# Mutational refinement of a minibinder against a DUF3577 protein

The target is a DUF3577 domain-containing protein from unclassified Limnohabitans.

Target sequence: MSEINTQSSANASNSAKQQGNNYVDMHTMGIGYLSRVREVPVRKGKPFVSCSISGFHGEKGVEDGMTFVPFDVKAASAQAHDVLKQFETQANDRDCKVMIKFRIGDQYIDTYRVTRGDRAGQIGYVLKGRLLQVTHVWIKAAGQSSYALAYEKPAAQPETPAQAPQADGTNG

Starting binder sequence: QSAGALSDKQFIDLMALNERFKELIPPDSTEAEIRRGFRRFVRDAPVWQSLSRRQKRGALRQLIRMLLPQ

All structures and outcomes below are computational predictions, and none has been tested experimentally.

## Step 1. M15->V/E19->T

The binder bearing M15->V/E19->T is predicted to engage the target more tightly than the starting design, which has no reliable placement. Both positions lie in binder helix 1. V15 rests against target I31 and W138, while T19 hydrogen-bonds to target K101. A compact, branched side chain plausibly suits that hydrophobic surface, although the contributions of the two mutations cannot be separated. This variant becomes the current lead.

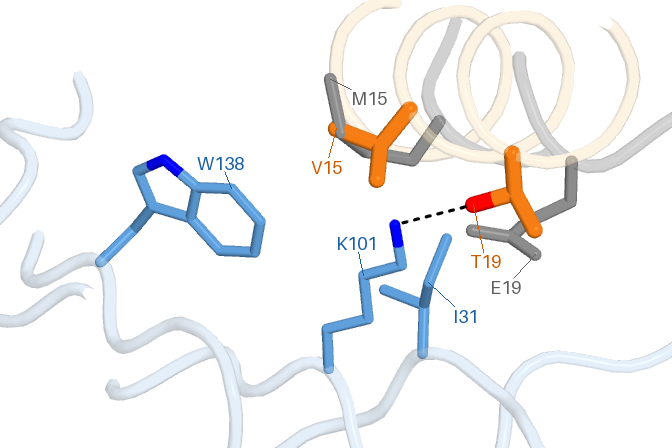
M15->V/E19->T near target I31, K101 and W138, with old side chains gray, new ones orange and target residues blue. Here and below, any dashes link polar atoms that lie close in one sampled model; a bond that most other predictions lack is treated as absent in the text.

## Step 2. K9->T/R65->M/M66->Y/Q70->L

With K9->T/R65->M/M66->Y/Q70->L, the modelled binder holds the target far less firmly and has no dependable position. In the current lead, K9 of helix 1 lies against target G65 and M66, and the binder's own M66, in helix 4, meets target W138. Binder R65 and Q70 make no lasting contact. Shortening the lysine or replacing the flexible methionine with a rigid ring may spoil the fit.

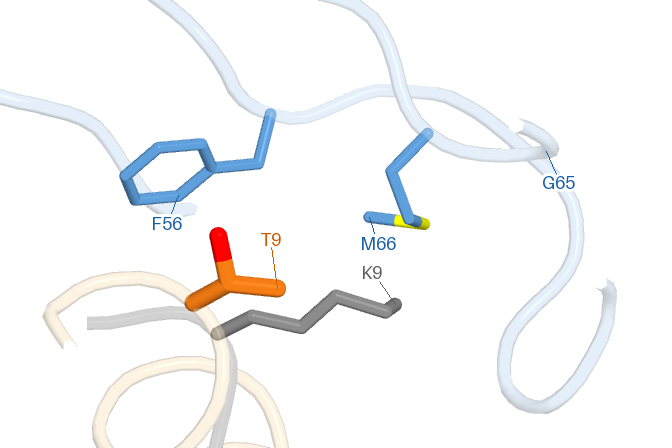
Binder K9->T with target F56, G65 and M66.

## Step 3. D8->L/R65->Y/M66->F

With D8->L/R65->Y/M66->F, predicted binding weakens sharply, and the model cannot place the binder with confidence. In the current lead, D8 of helix 1 hydrogen-bonds to target Y33 and Y147 and forms a salt bridge with target K140. Leucine can do neither, making it a likely liability. Binder M66 again becomes aromatic, however, so helix 4 may share the blame.

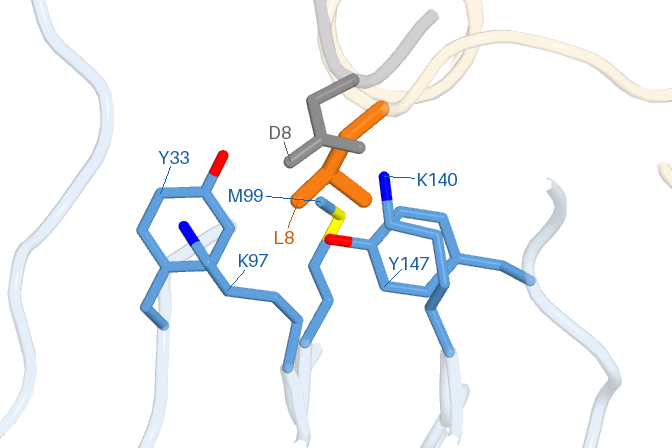
D8->L, overlaid on the earlier pose, with target Y33, K97, M99, K140 and Y147.

## Step 4. S2->V/A16->E/T19->N/M66->P

The S2->V/A16->E/T19->N/M66->P mutant looks like a step backward in the predictions, with no settled binding mode. Valine removes the hydroxyl of binder S2, which hydrogen-bonds to target S145 in the current lead. Glutamate brings charge near hydrophobic target I31, asparagine alters the partner of target K101, and proline may distort helix 4 where it meets target W138. Any of these could contribute.

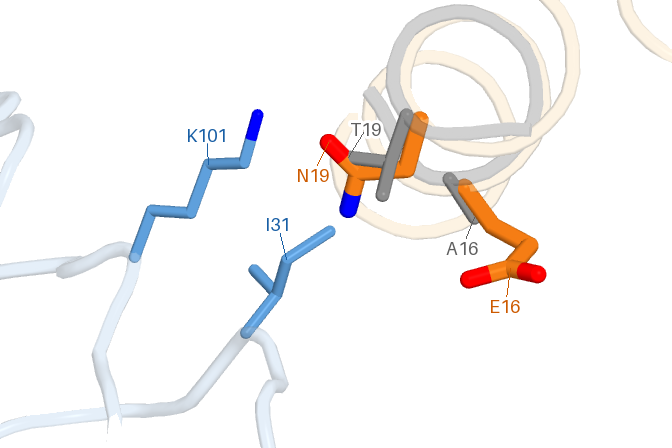
A16->E/T19->N, overlaid on the earlier pose, with target I31 and K101.

## Step 5. A5->E/F11->I/Q62->F

When A5->E/F11->I/Q62->F is introduced, the computed complex is much weaker and its geometry uncertain. Binder F11, in helix 1, normally nestles against target M99, W138 and Y147, and isoleucine probably cannot cover the same surface. The other mutations enlarge A5, which touches target S145, and put a ring at Q62, which only grazes target Y147 and A148.

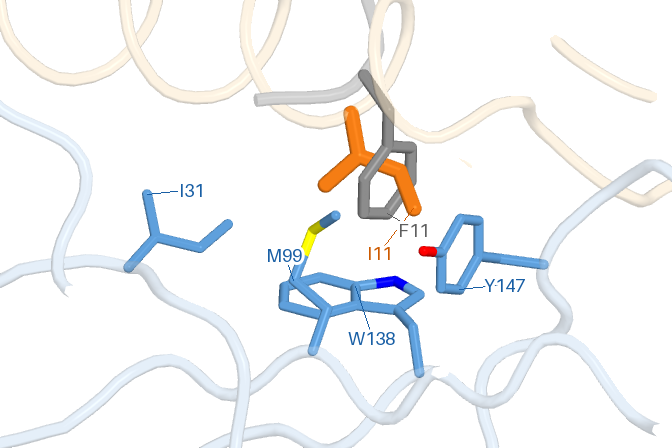
F11->I with target I31, M99, W138 and Y147.

## Step 6. K9->V/D13->N

The binder bearing K9->V/D13->N is expected to engage the target less tightly than the current lead, and its placement is unresolved. Binder D13 only brushes target F56, so it has little contact to lose. Valine, like threonine earlier, lacks the reach and charge of K9, which suggests that the lysine's approach to target G65 and M66 matters.

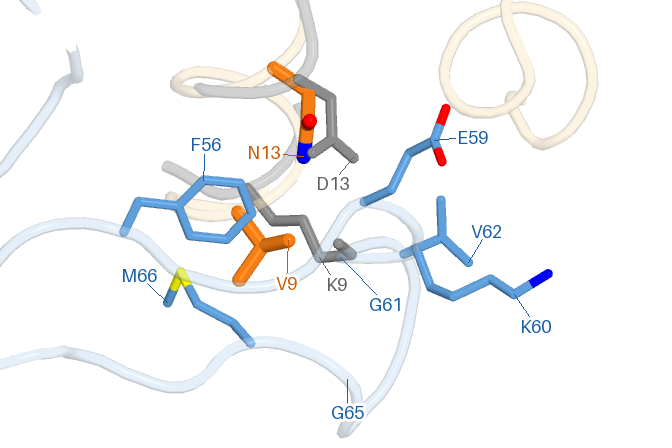
K9->V/D13->N with target F56, E59, K60, G61, V62, G65 and M66.

## Step 7. L6->S/A16->W/P46->W

With L6->S/A16->W/P46->W, the binder is predicted to hold the target far less firmly, without a trustworthy orientation. In the current lead, L6 and A16 only skim target S145 and I31, respectively, and P46 of helix 3 has no stable contact. These sparse contacts do not explain so large a loss, though tryptophan may be too bulky at position 16.

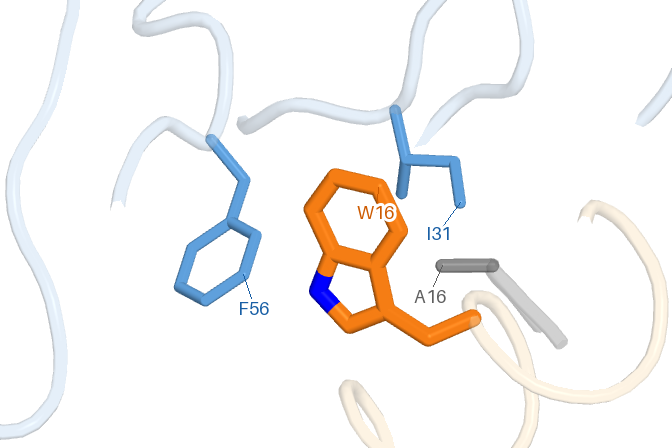
A16->W, overlaid on the earlier pose, with target I31 and F56.

## Step 8. T19->D/Q62->L

With T19->D/Q62->L, computed binding weakens and no convincing arrangement emerges. Aspartate replaces the threonine that hydrogen-bonds to target K101, although it could in principle pair with that lysine. Leucine replaces a glutamine with only marginal contact to target Y147 and A148. Neither change is an obvious chemical mismatch, and the contacts leave the result unexplained.

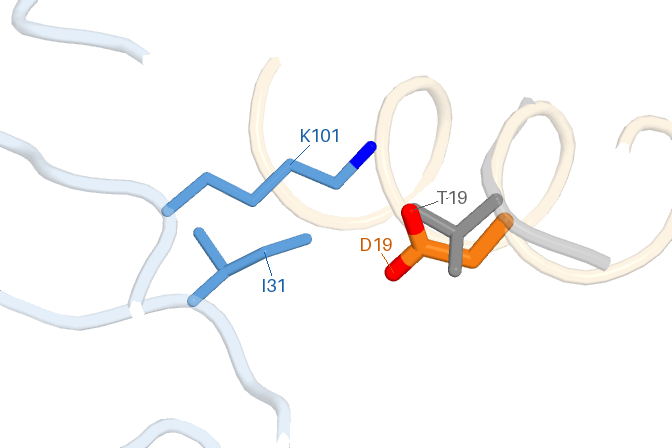
T19->D, overlaid on the earlier pose, with target I31 and K101.

## Step 9. D8->V/I12->W/D13->I

The D8->V/I12->W/D13->I mutant is a large setback in the model, which finds no secure position for it. Valine cannot maintain the polar bonds from binder D8 to target Y33, K140 and Y147. Tryptophan may also crowd the space where binder I12 fits against target F56 and M99. Any effect of isoleucine at position 13 is hidden by these changes.

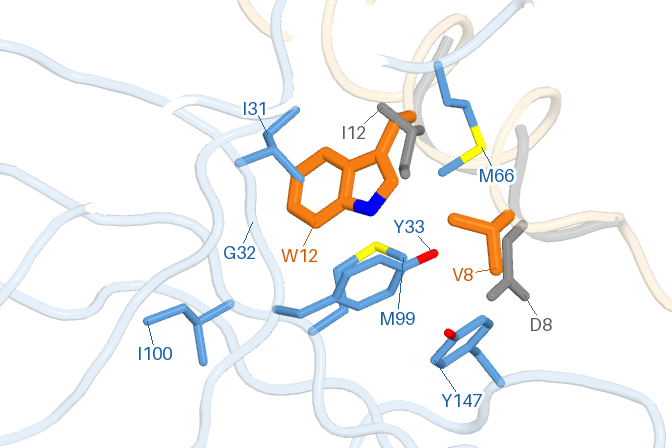
D8->V/I12->W, overlaid on the earlier pose, with target I31, G32, Y33, M66, M99, I100 and Y147.

## Step 10. D13->L/A16->I/P46->R/L63->V

When D13->L/A16->I/P46->R/L63->V is introduced, the predicted complex is much tighter, and this variant becomes the current lead. Two marginal positions in helix 1 now make substantial contact: L13 with target F56 and E59, and I16 with target I31 and F56. Extending the hydrophobic face is a plausible explanation, though no mutation is tested alone. Binder R46 and V63 have no persistent target contact.

The binder also shifts. Its K9 gains a salt bridge to target E59 and a hydrogen bond to the backbone of target E63, while its M66 loses contact with target W138.

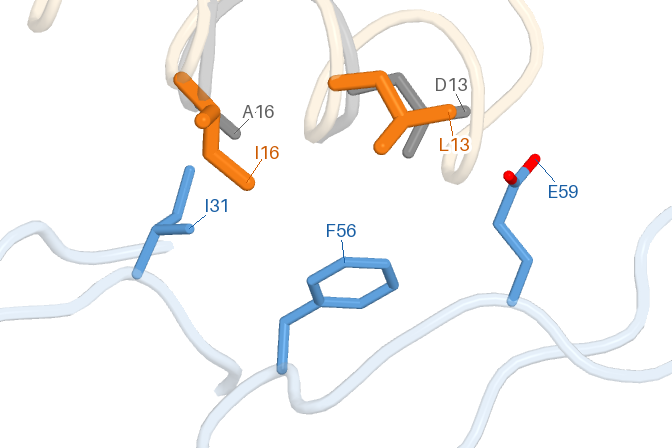
D13->L/A16->I with target I31, F56 and E59.

## Step 11. A5->Y/S7->A/I12->M

The binder bearing A5->Y/S7->A/I12->M is predicted to engage the target far less tightly than the current lead, with no well-defined placement. Binder I12 sits among target I31, F56 and M99. Methionine is also hydrophobic, so any harm it does probably comes from shape or flexibility. Tyrosine at position 5 could instead crowd target S145, while binder S7 has only a glancing contact with target D64 to lose.

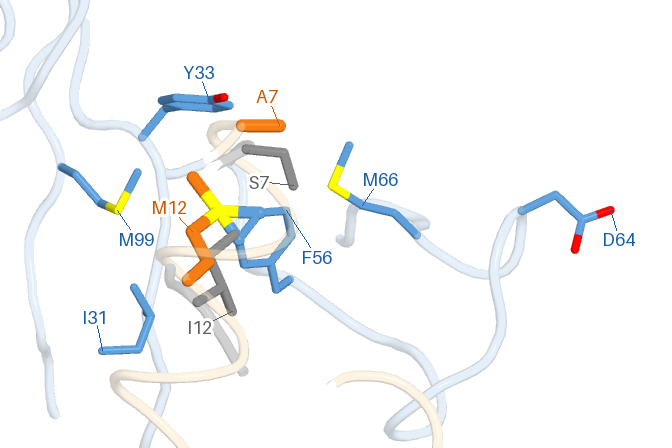
I12->M/S7->A with target I31, Y33, F56, D64, M66 and M99.

## Step 12. D8->N/F11->G/L13->F/V15->A

With D8->N/F11->G/L13->F/V15->A, the modelled binder holds the target far less firmly and cannot be reliably located. Asparagine lacks the charge through which D8 now pairs with target K97 and K140. Glycine and alanine strip away side chains that cover target W138, and glycine may destabilize helix 1. Phenylalanine adds bulk beside target F56. With so much disturbed, no single cause can be assigned.

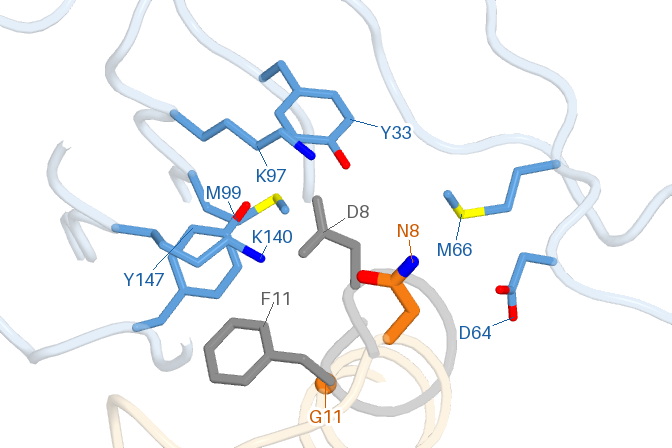
D8->N/F11->G, overlaid on the earlier pose, with target Y33, D64, M66, K97, M99, K140 and Y147.

## Step 13. K9->R/T19->I

With K9->R/T19->I, predicted binding weakens. Binder R9 still touches target D64 and M66, but loses the lysine's salt bridge to target E59 and its hydrogen bonds to the backbone of target E63 and G65. Positive charge alone thus seems insufficient at this loop. Binder I19 leans on target K101 without the threonine's hydrogen bond, and binder V15 loses its contact with that lysine.

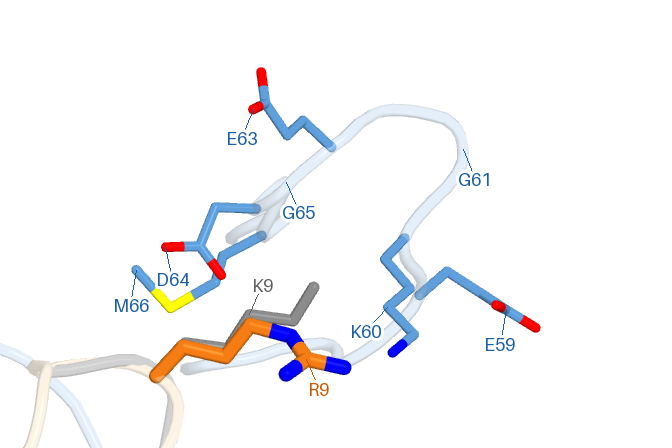
K9->R with target E59, K60, G61, E63, D64, G65 and M66.

## Step 14. A5->V/L6->Q

The A5->V/L6->Q mutant looks much worse in the predictions, with its position on the target in doubt. Both residues lie in the loop preceding helix 1, where A5 abuts target S145 and L6 scarcely reaches it. Every larger residue tried at position 5 has accompanied a large loss, suggesting limited room, although always alongside other mutations. Replacing L6 may also matter.

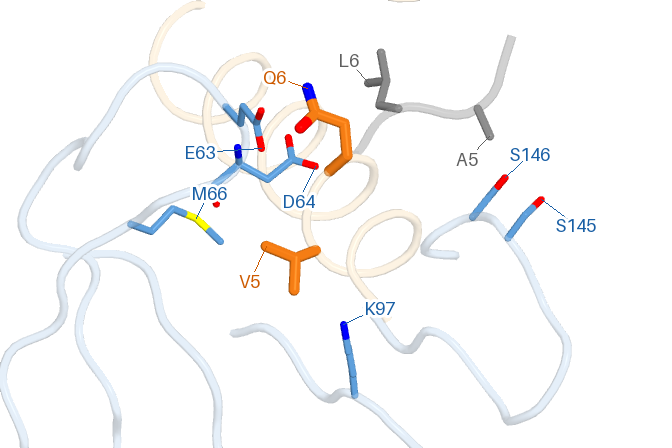
A5->V/L6->Q, overlaid on the earlier pose, with target E63, D64, M66, K97, S145 and S146.

## Step 15. N18->T/T19->D/V42->A

When N18->T/T19->D/V42->A is introduced, the computed complex is tighter, and the variant becomes the current lead. Binder D19 forms a salt bridge with target K101 in place of the threonine's hydrogen bond. Positions 18 and 42, in helices 1 and 2, have no stable target contact before or after. Helix 4 also engages: binder Q62 hydrogen-bonds to the backbone of target Y147, R65 meets target L149, and M66 regains target W138. The salt bridge may help, but since T19->D was part of the loss in step 8, any benefit appears to depend on context.

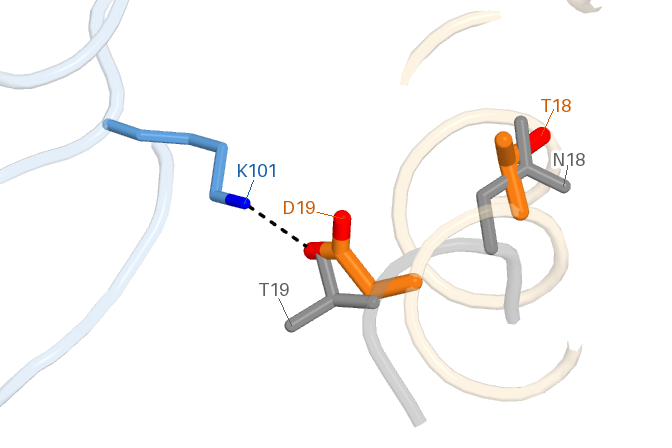
T19->D/N18->T with target K101.

## Step 16. T30->S/Q62->L

The binder bearing T30->S/Q62->L is predicted to engage the target more tightly than the current lead, and it is carried forward. Binder L62 gives up the glutamine's hydrogen bond to the backbone of target Y147 and instead lies against target W138. Binder R65 gains a salt bridge with target E152, while loop position 30 remains without steady contact. Covering the tryptophan is the likelier source of the gain, though it is not isolated. The mutations that lose together in step 8 are now both present, perhaps accommodated by the shift in step 10.

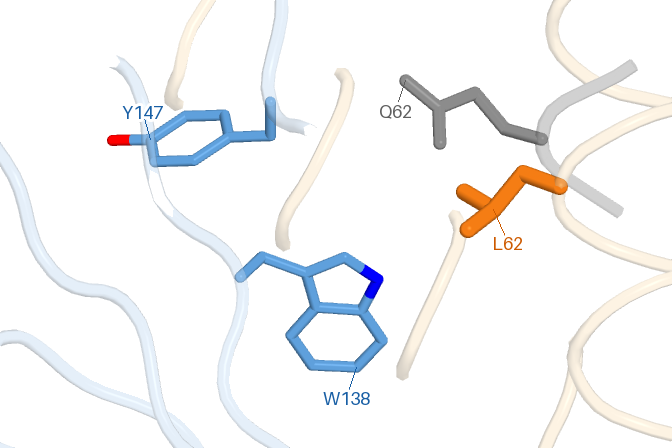
Q62->L with target W138 and Y147.

## The final design and the target's preferences

The best design overall combines the mutations of steps 1, 10, 15 and 16. Its predicted binding is far better than that of the starting design, and its interface is modelled with confidence.

Final binder sequence: QSAGALSDKQFILLVILTDRFKELIPPDSSEAEIRRGFRRFARDARVWQSLSRRQKRGALRLVIRMLLPQ

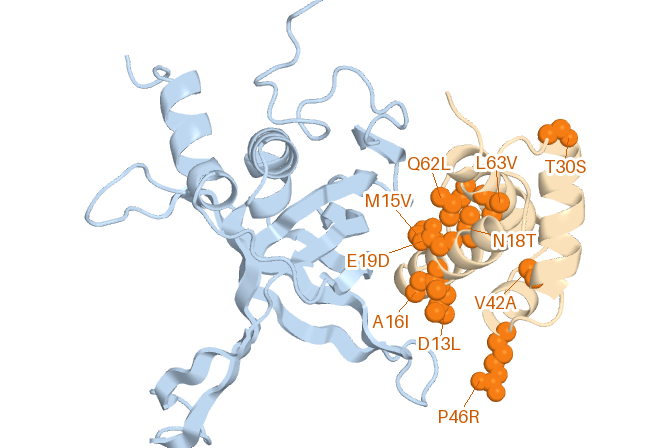
The final complex, with the target pale blue, the binder pale orange and side chains that differ from the start shown as orange spheres.

The predictions favor a binder whose helix 1 lays a hydrophobic face across the target's strands. An aromatic F11 covers target M99, W138 and Y147, while aliphatic I12, L13, V15 and I16 together cover target I31, F56, M99 and W138. Helix 4 adds L62 and M66 against target W138.

Around this core, the predictions favor specific charged partners: binder D8 for target K97 and K140, with hydrogen bonds to target Y33 and Y147; binder K9 for target E59 and the nearby loop backbone; binder D19 for target K101; and binder R65 for target E152.

They disfavor designs that neutralize binder D8, replace K9 even with arginine, shrink F11, enlarge A5, put tryptophan at position 12 or 16, or put an aromatic residue or proline at position 66. Because every step combines mutations, these preferences are inferences, and a mutation disfavored in one background may still suit another.